# Side-chain changes in a nanobody against a Vibrio NLP/P60 protein

The target was an NLP/P60 family protein from Vibrio, or possibly one domain of it. Its site was built mostly of loops, with adjoining helix and strand segments, and mixed aromatic, aliphatic and polar side chains.

Target sequence: MKHTGTQTLVTLVAVFLLTACASGPENNPRAKVNIKKIDVQLESHVSSKKTDELFHFYKIWHKTPYRYGGTTHKGVDCSGFVQIAFAQLFHQSIPRTTHLQSHIGTPIDYDDRQYGDLVFFKTGFNTLHVGFYLEDNSFMHASSSKGVIISRMDSPYWADTFWQVRRVN

Starting nanobody: QVQLVQSGGGLVQAGGSLRLSCAASVRISSFLSMGWYRQAPGKQRELVADIANNGIIYYADSGKGRFTISRDNAKNTVYLQMNRLKPEDTAVYYCHADIEGDPELIAWGQGTQVTVSS

Predicted structure:
Amino acid sequence: MKHTGTQTLVTLVAVFLLTACASGPENNPRAKVNIKKIDVQLESHVSSKKTDELFHFYKIWHKTPYRYGGTTHKGVDCSGFVQIAFAQLFHQSIPRTTHLQSHIGTPIDYDDRQYGDLVFFKTGFNTLHVGFYLEDNSFMHASSSKGVIISRMDSPYWADTFWQVRRVN
Amino acid sequence: QVQLVQSGGGLVQAGGSLRLSCAASVRISSFLSMGWYRQAPGKQRELVADIANNGIIYYADSGKGRFTISRDNAKNTVYLQMNRLKPEDTAVYYCHADIEGDPELIAWGQGTQVTVSS
Repeated sequence: MKHTGTQTLVTLVAVFLLTACASGPENNPRAKVNIKKIDVQLESHVSSKKTDELFHFYKIWHKTPYRYGGTTHKGVDCSGFVQIAFAQLFHQSIPRTTHLQSHIGTPIDYDDRQYGDLVFFKTGFNTLHVGFYLEDNSFMHASSSKGVIISRMDSPYWADTFWQVRRVN
Repeated sequence: QVQLVQSGGGLVQAGGSLRLSCAASVRISSFLSMGWYRQAPGKQRELVADIANNGIIYYADSGKGRFTISRDNAKNTVYLQMNRLKPEDTAVYYCHADIEGDPELIAWGQGTQVTVSS
């Protein structure tokens, strides 16, 4: 069963250690609260580091103009930008073109999308577009009209053209 | 019109090696990427490897660590070196080239059979 709270997997493992011999009474509320606070603090610290890396990447690439076939700060196309982002942010190689990218990884249901998932759109007759998911219905991509930007998946245009989500491990 | 001509397939024993070649009729330095797909009997065509115009290389898990893609711009040729071949690698291998990023302008080679006997 898919669970929308997959981010809490680590926290649940900590709860299963309640049989530890030092729990007398076995359910010390103070000890459990402390374990939970430590887990939340660690999660927050990791999230802050990822946010800093994403912010720095976006600051460098923001408004880079769209250029068909481009892979430099002088211009990028959608799949070239996503390829660069995967190399720099996620340390993963993905193929060069949107068509190739649309066939890698595993299909992900729309509601299960997570940071770093590829998001695909059919934006015209036989025309594909790709970006990568951030959070809160936002994705980063190289827009043909606006260059590298963050857009919302639930805006009318992107919701209407949405195709699929894929996760690359 | 771009033509891709493949060579280097054939029959090989398990554990052996083959080198596939794909020569283009035009300069490959202007292509967005080149690479290989394969199709085994009864299976869908799958991407094996891709080399991008900026040099980034992708390998599918099925060949990672055993297959090496490379390109020689002077010869307008892309190579797939396949080592430690397994019977599961038996397939028709198709060279592809993405030209200008238009999905309708993907060029395909004629296909070459690779057969790996146990």

Residues are numbered sequentially along each chain, not by an antibody scheme. All structures and binding outcomes came from computational prediction, and none was measured. Each mutant was made from the best design so far and compared with it.

## S33Y + I56G

Introduced into the starting binder, S33Y + I56G was a large setback for predicted binding. S33 in CDR1 had rested against target R96, and I56 in CDR2 against target Q83. The mutant could not be placed reliably, so crowding by tyrosine and loss of the isoleucine contact both remained possible causes.

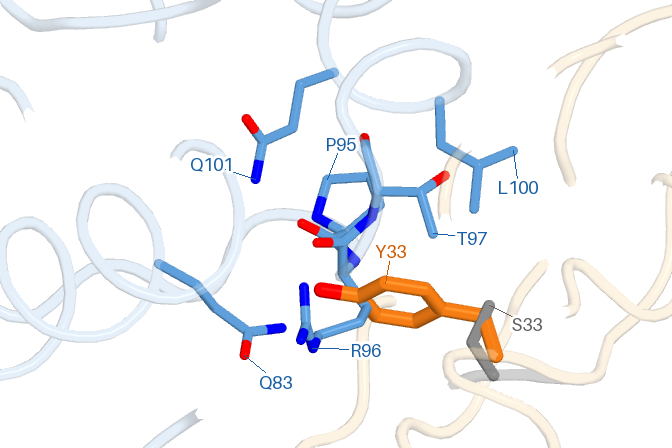
S33Y laid onto the earlier pose near target P95, R96 and T97, with the old side chain gray, the new one orange and target residues blue. Throughout, dashed lines are the polar contacts of just the one model drawn; some don't hold up in repeat predictions, and the text doesn't count them.

## S33T

Computationally, the binder carrying S33T bound far less favorably than the starting design. Again no dependable pose emerged. Threonine adds only a methyl group, which suggested little tolerance for bulk or branching beside target R96.

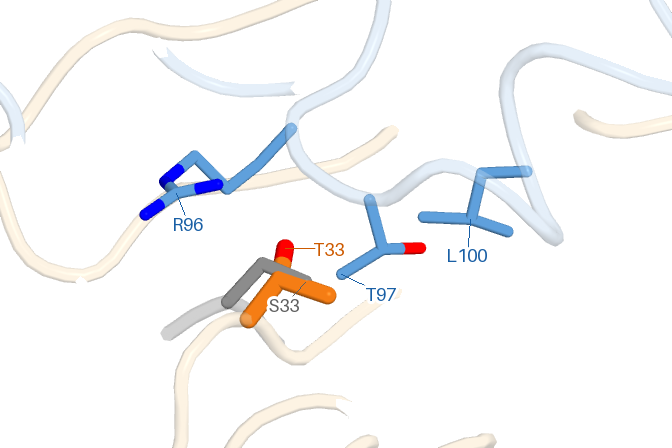
S33T with target R96, T97 and L100.

## H96F

With H96F in CDR3, binding was expected to increase, and the change was kept. Both rings lay against target L100, but the nonpolar phenylalanine probably suited leucine better. The gain came although binder I106 lost contact with target H99.

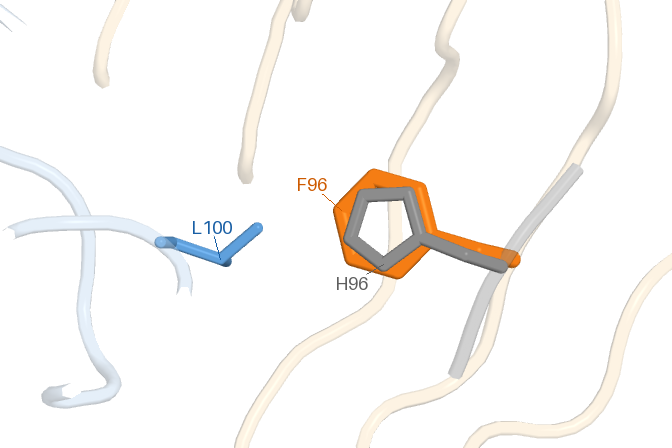
H96F beside target L100.

## G101Y + P103S

With G101Y + P103S, predicted affinity rose, and both CDR3 changes were carried forward. G101 had only grazed target T97, whereas Y101 hydrogen-bonded to target Y66 and lay against Y66, Y68 and T127. P103 had contacted target H99, while S103 just reached target N126.

The pose shifted, and binder S33 and N53 lost their contacts with target R96. The new aromatic packing plausibly helped, but this mutant did not separate the two changes.

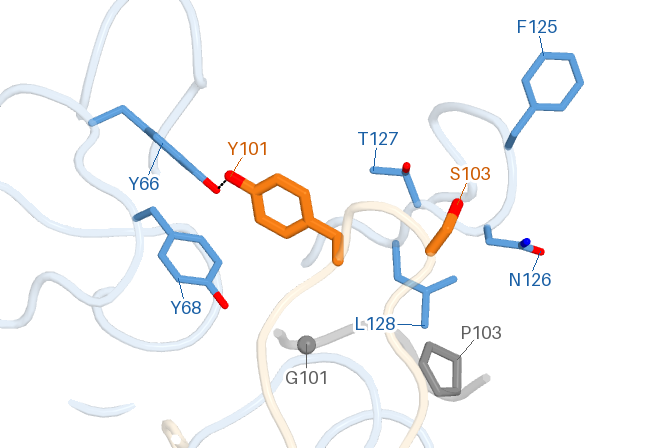
G101Y + P103S, with the old binder laid onto the new pose, near target Y66, Y68, N126 and T127.

## L32I

The L32I mutant fell far short of the best design so far in modelled binding. L32 in CDR1 had touched target Y68, G69 and R96, while isoleucine met T97 instead. Despite gains elsewhere, binder L47 and D50 lost target P95, and D50 lost its hydrogen bond to the target R96 backbone. Branching next to the main chain may have unseated this patch.

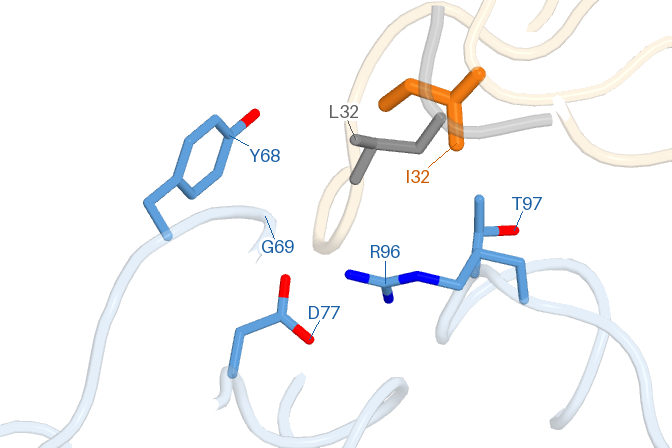
L32I with target Y68, G69, R96 and T97.

## Y58D + E104Y

Taking on Y58D + E104Y brought a large predicted loss of binding and left no reliable pose. Y58 in CDR2 had covered target S93, I94, P95 and I104, while binder E104 had no steady partner. A carboxylate would suit that largely nonpolar patch poorly, although E104Y could also have contributed.

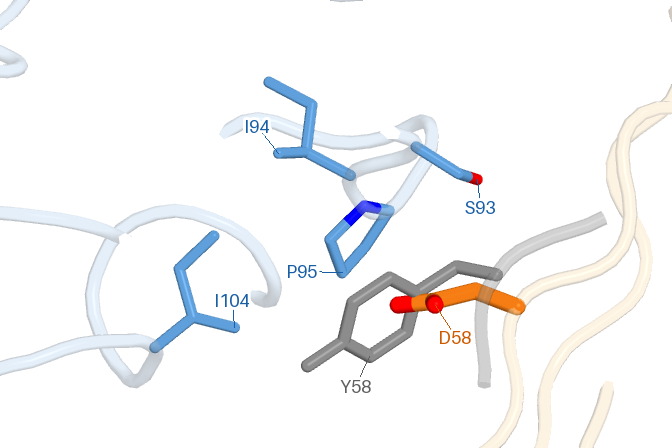
Y58D with target S93, I94, P95 and I104.

## L32P + A52G

L32P + A52G was an improvement for predicted binding, and both changes were kept. Position 32 traded its packing against target Y68, G69 and R96 for glancing contact with R96 and T97, and position 52 in CDR2 now only brushed target R96.

Binder N54 switched its hydrogen bond from target T71 to Q83, and the binder backbone at I57 and Y101 gained bonds to target S93 and Y68, respectively, while E100 lost one to target Y68. The smaller residues may have let the loops settle differently.

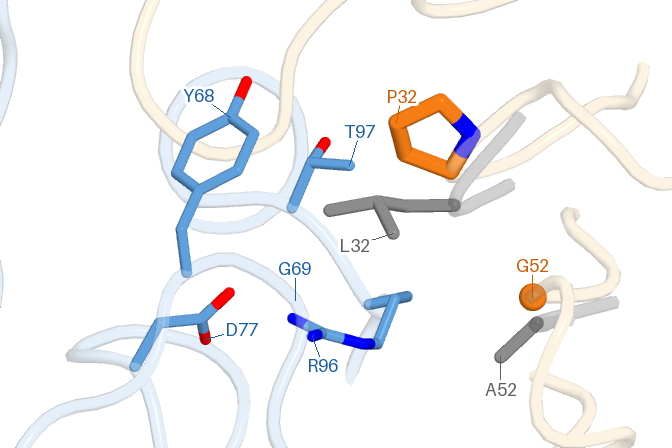
L32P + A52G with target Y68, G69, R96 and T97.

## E100I + D102Y

In the model, the binder carrying E100I + D102Y in CDR3 bound less favorably than the best design so far. E100 had skimmed target Y68 and T97, and I100 made fuller contact with Y68. Y102 kept the backbone pairing with target L128 and added contacts with Y68 and T127. Binder Y101, however, lost its backbone hydrogen bond to target Y68, which may have outweighed the extra packing.

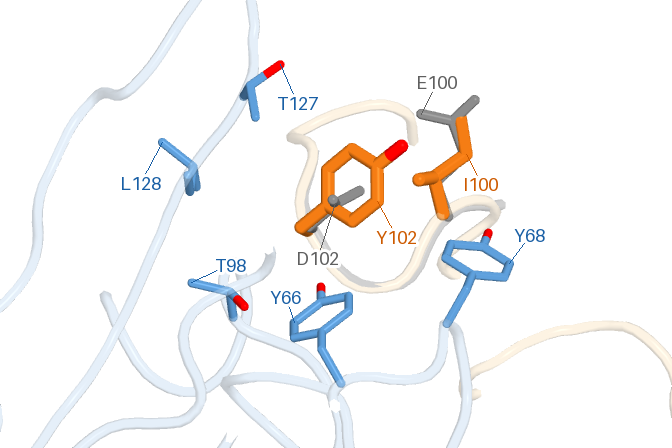
E100I + D102Y with target Y68, T127 and L128.

## E100I

With E100I alone, binding was expected to decrease sharply. The isoleucine hardly reached target Y68, and neighboring binder Y101 lost its backbone hydrogen bonds with target T98. Glutamate, despite its faint contacts, perhaps supported a loop shape that isoleucine did not.

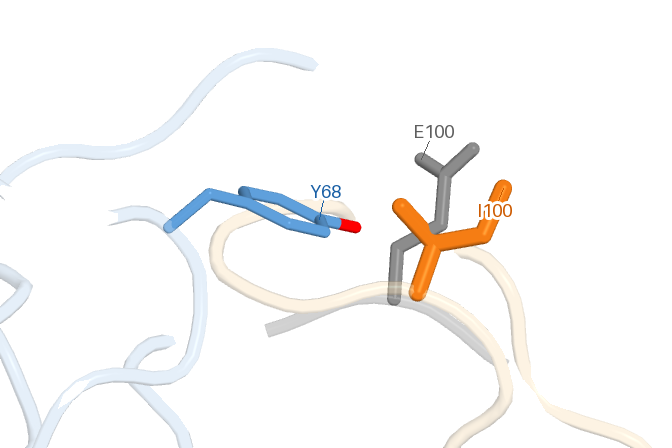
E100I beside target Y68.

## E100I + E104G

With E100I + E104G, computed affinity fell. I100 again only grazed target Y68, and binder Y101 lost a backbone hydrogen bond to target T98. E104 had lain against target H99 and L128, while glycine kept just a trace of the H99 contact. The loss was smaller than with E100I alone, possibly because a more flexible loop accommodated the isoleucine.

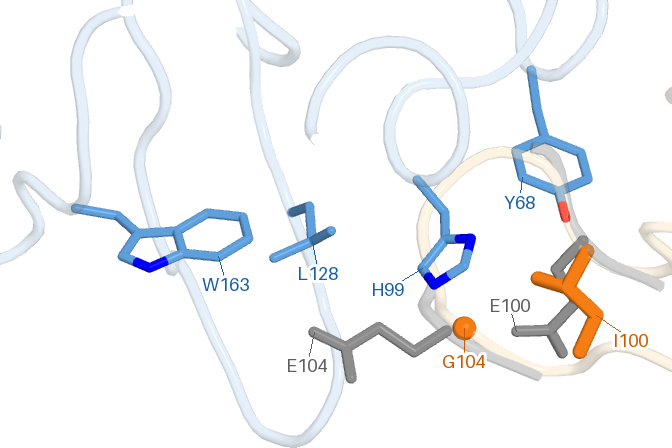
E100I + E104G with target Y68, H99 and L128.

## E104G

The binder carrying only E104G matched the best design so far in predicted binding and was not adopted. Contact with target L128 disappeared and that with H99 faded, so the glutamate side chain apparently contributed little overall. This pointed to E100I as the liability in the preceding pair.

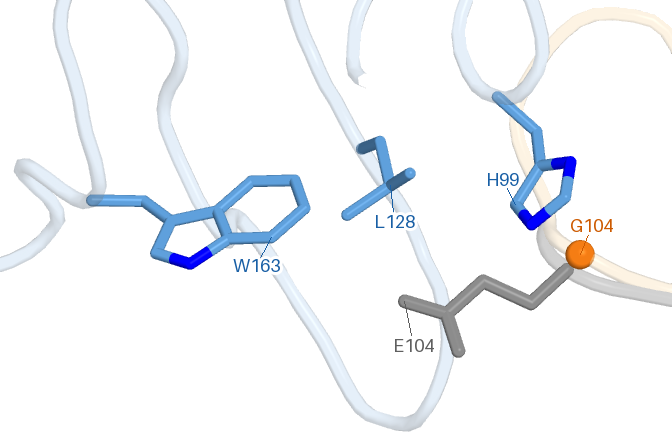
E104G with target H99, L128 and W163.

## D102Y + L105N

Adding D102Y + L105N produced essentially no change in modelled binding, and the pair was not kept. Y102 again added contacts with target Y68 and T127 to its backbone pairing with L128. Position 105 in CDR3 had no steady partner before or after. The binder backbone gained a hydrogen bond from E104 to target N126 but lost the one from Y101 to target Y68, perhaps an even trade.

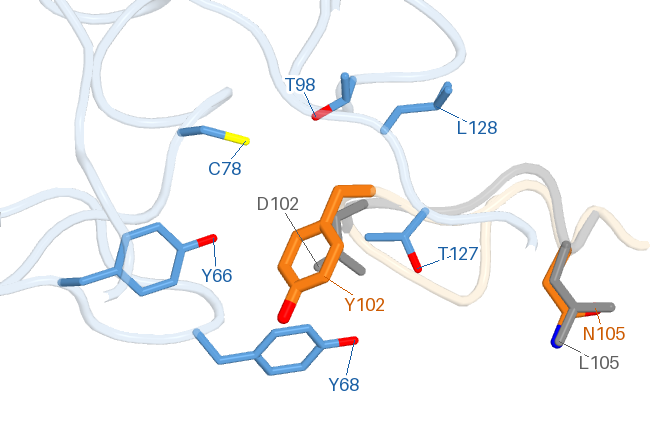
D102Y + L105N with target Y68, T127 and L128.

## L105N

Introduced alone, L105N improved predicted binding and was carried forward. Neither leucine nor asparagine made steady contact with the target, so the effect was probably indirect, through the shape of CDR3. Binder D102 now lay against target Y68, while target N126 gained a contact from binder S103 and a hydrogen bond from the E104 backbone. D102Y had apparently cancelled this benefit in the preceding mutant.

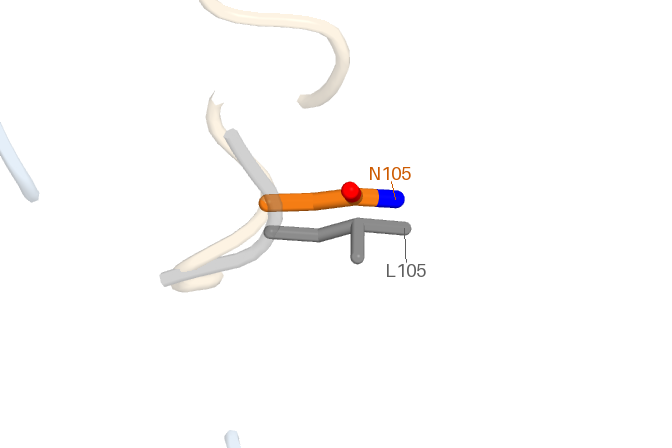
L105N, with no target residue close enough to be drawn.

## Y58F

Computationally, the Y58F mutant bound comparably to the best design so far, and tyrosine stayed. Both rings covered target I94, P95 and I104, suggesting that the hydroxyl was dispensable.

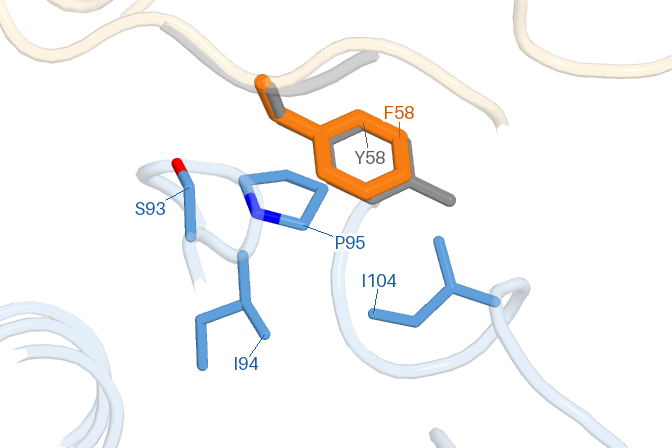
Y58F with target S93, I94, P95 and I104.

## Y101G

With the reversion Y101G, binding was expected to decrease. Glycine kept the backbone-to-backbone bond with target T98 but lost tyrosine's packing against target Y68, G69 and R96, along with the other backbone hydrogen bonds. New contacts elsewhere, including a bond from binder N53 to target R96, did not compensate. This mutant isolated a contribution from Y101.

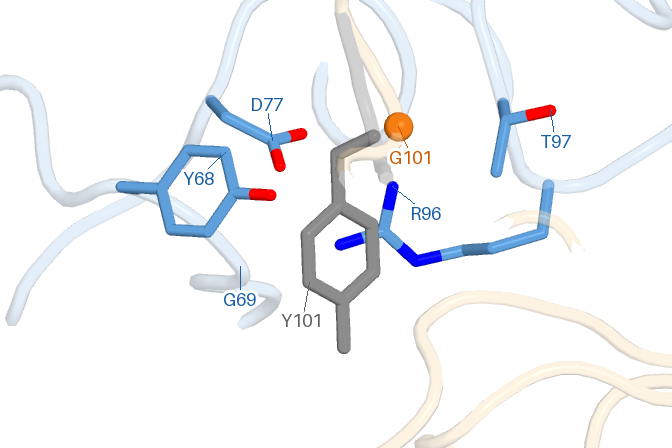
Y101G with target Y68, G69 and R96.

## D102W

With D102W, predicted affinity fell steeply. Tryptophan retained aspartate's contact with target Y68 and backbone pairing with L128, and also reached T127. These contacts did not explain the loss, since tyrosine had made the same ones in mutants that fared less badly.

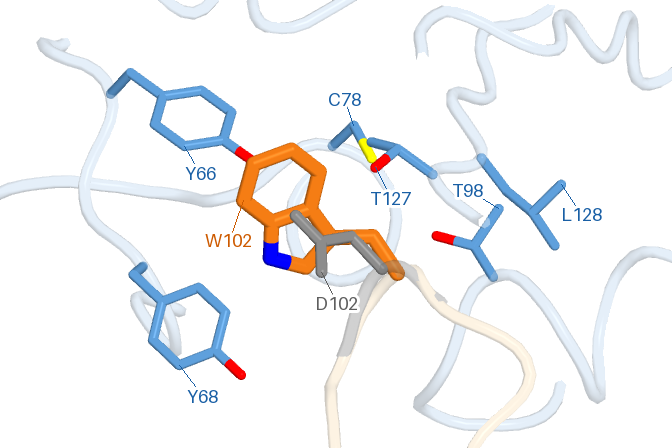
D102W with target Y68, T127 and L128.

## The final design and what the target favors

The best design overall carried L32P + A52G + H96F + G101Y + P103S + L105N. It was predicted to bind far better than the starting nanobody, with a confidently modelled interface.

Final sequence: QVQLVQSGGGLVQAGGSLRLSCAASVRISSFPSMGWYRQAPGKQRELVADIGNNGIIYYADSGKGRFTISRDNAKNTVYLQMNRLKPEDTAVYYCFADIEYDSENIAWGQGTQVTVSS

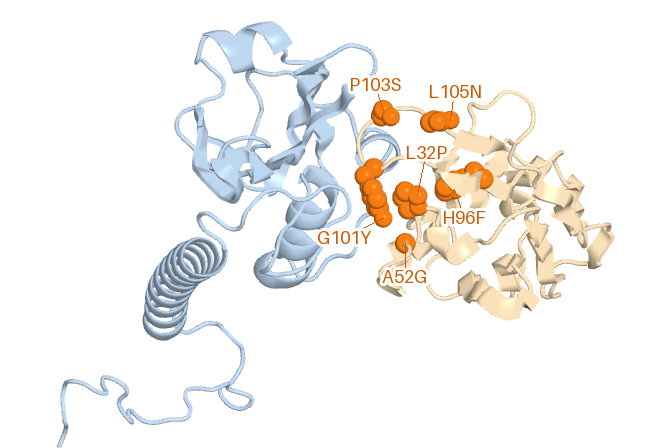
The final complex, with the target pale blue, the binder pale orange and side chains that differ from the start as orange spheres.

The predictions favored nonpolar cover for the target's aliphatic surface. Binder Y37, L47, D50 and F96 gathered around target L100, with phenylalanine preferred to histidine at 96. Either tyrosine or phenylalanine at binder position 58 served for target I94, P95 and I104. Around this core, binder D50, N54, I57 and D98 hydrogen-bonded to target R96, Q83, S93 and T97, respectively.

In CDR3, they favored tyrosine at 101 against target Y68, G69 and R96, and a backbone positioned to bond with target Y68, T98, N126 and L128. Asparagine was preferred to leucine at binder position 105, while 104 tolerated glycine. P32 with G52, and S103 with Y101, were introduced only as pairs.

The changes to avoid in the binder were threonine at 33, isoleucine at 32 or 100 and tryptophan at 102, with tyrosine at 33 and aspartate at 58 suspect from paired changes. Extra side-chain contact did not reliably improve predicted binding, particularly when backbone hydrogen bonds were lost in exchange.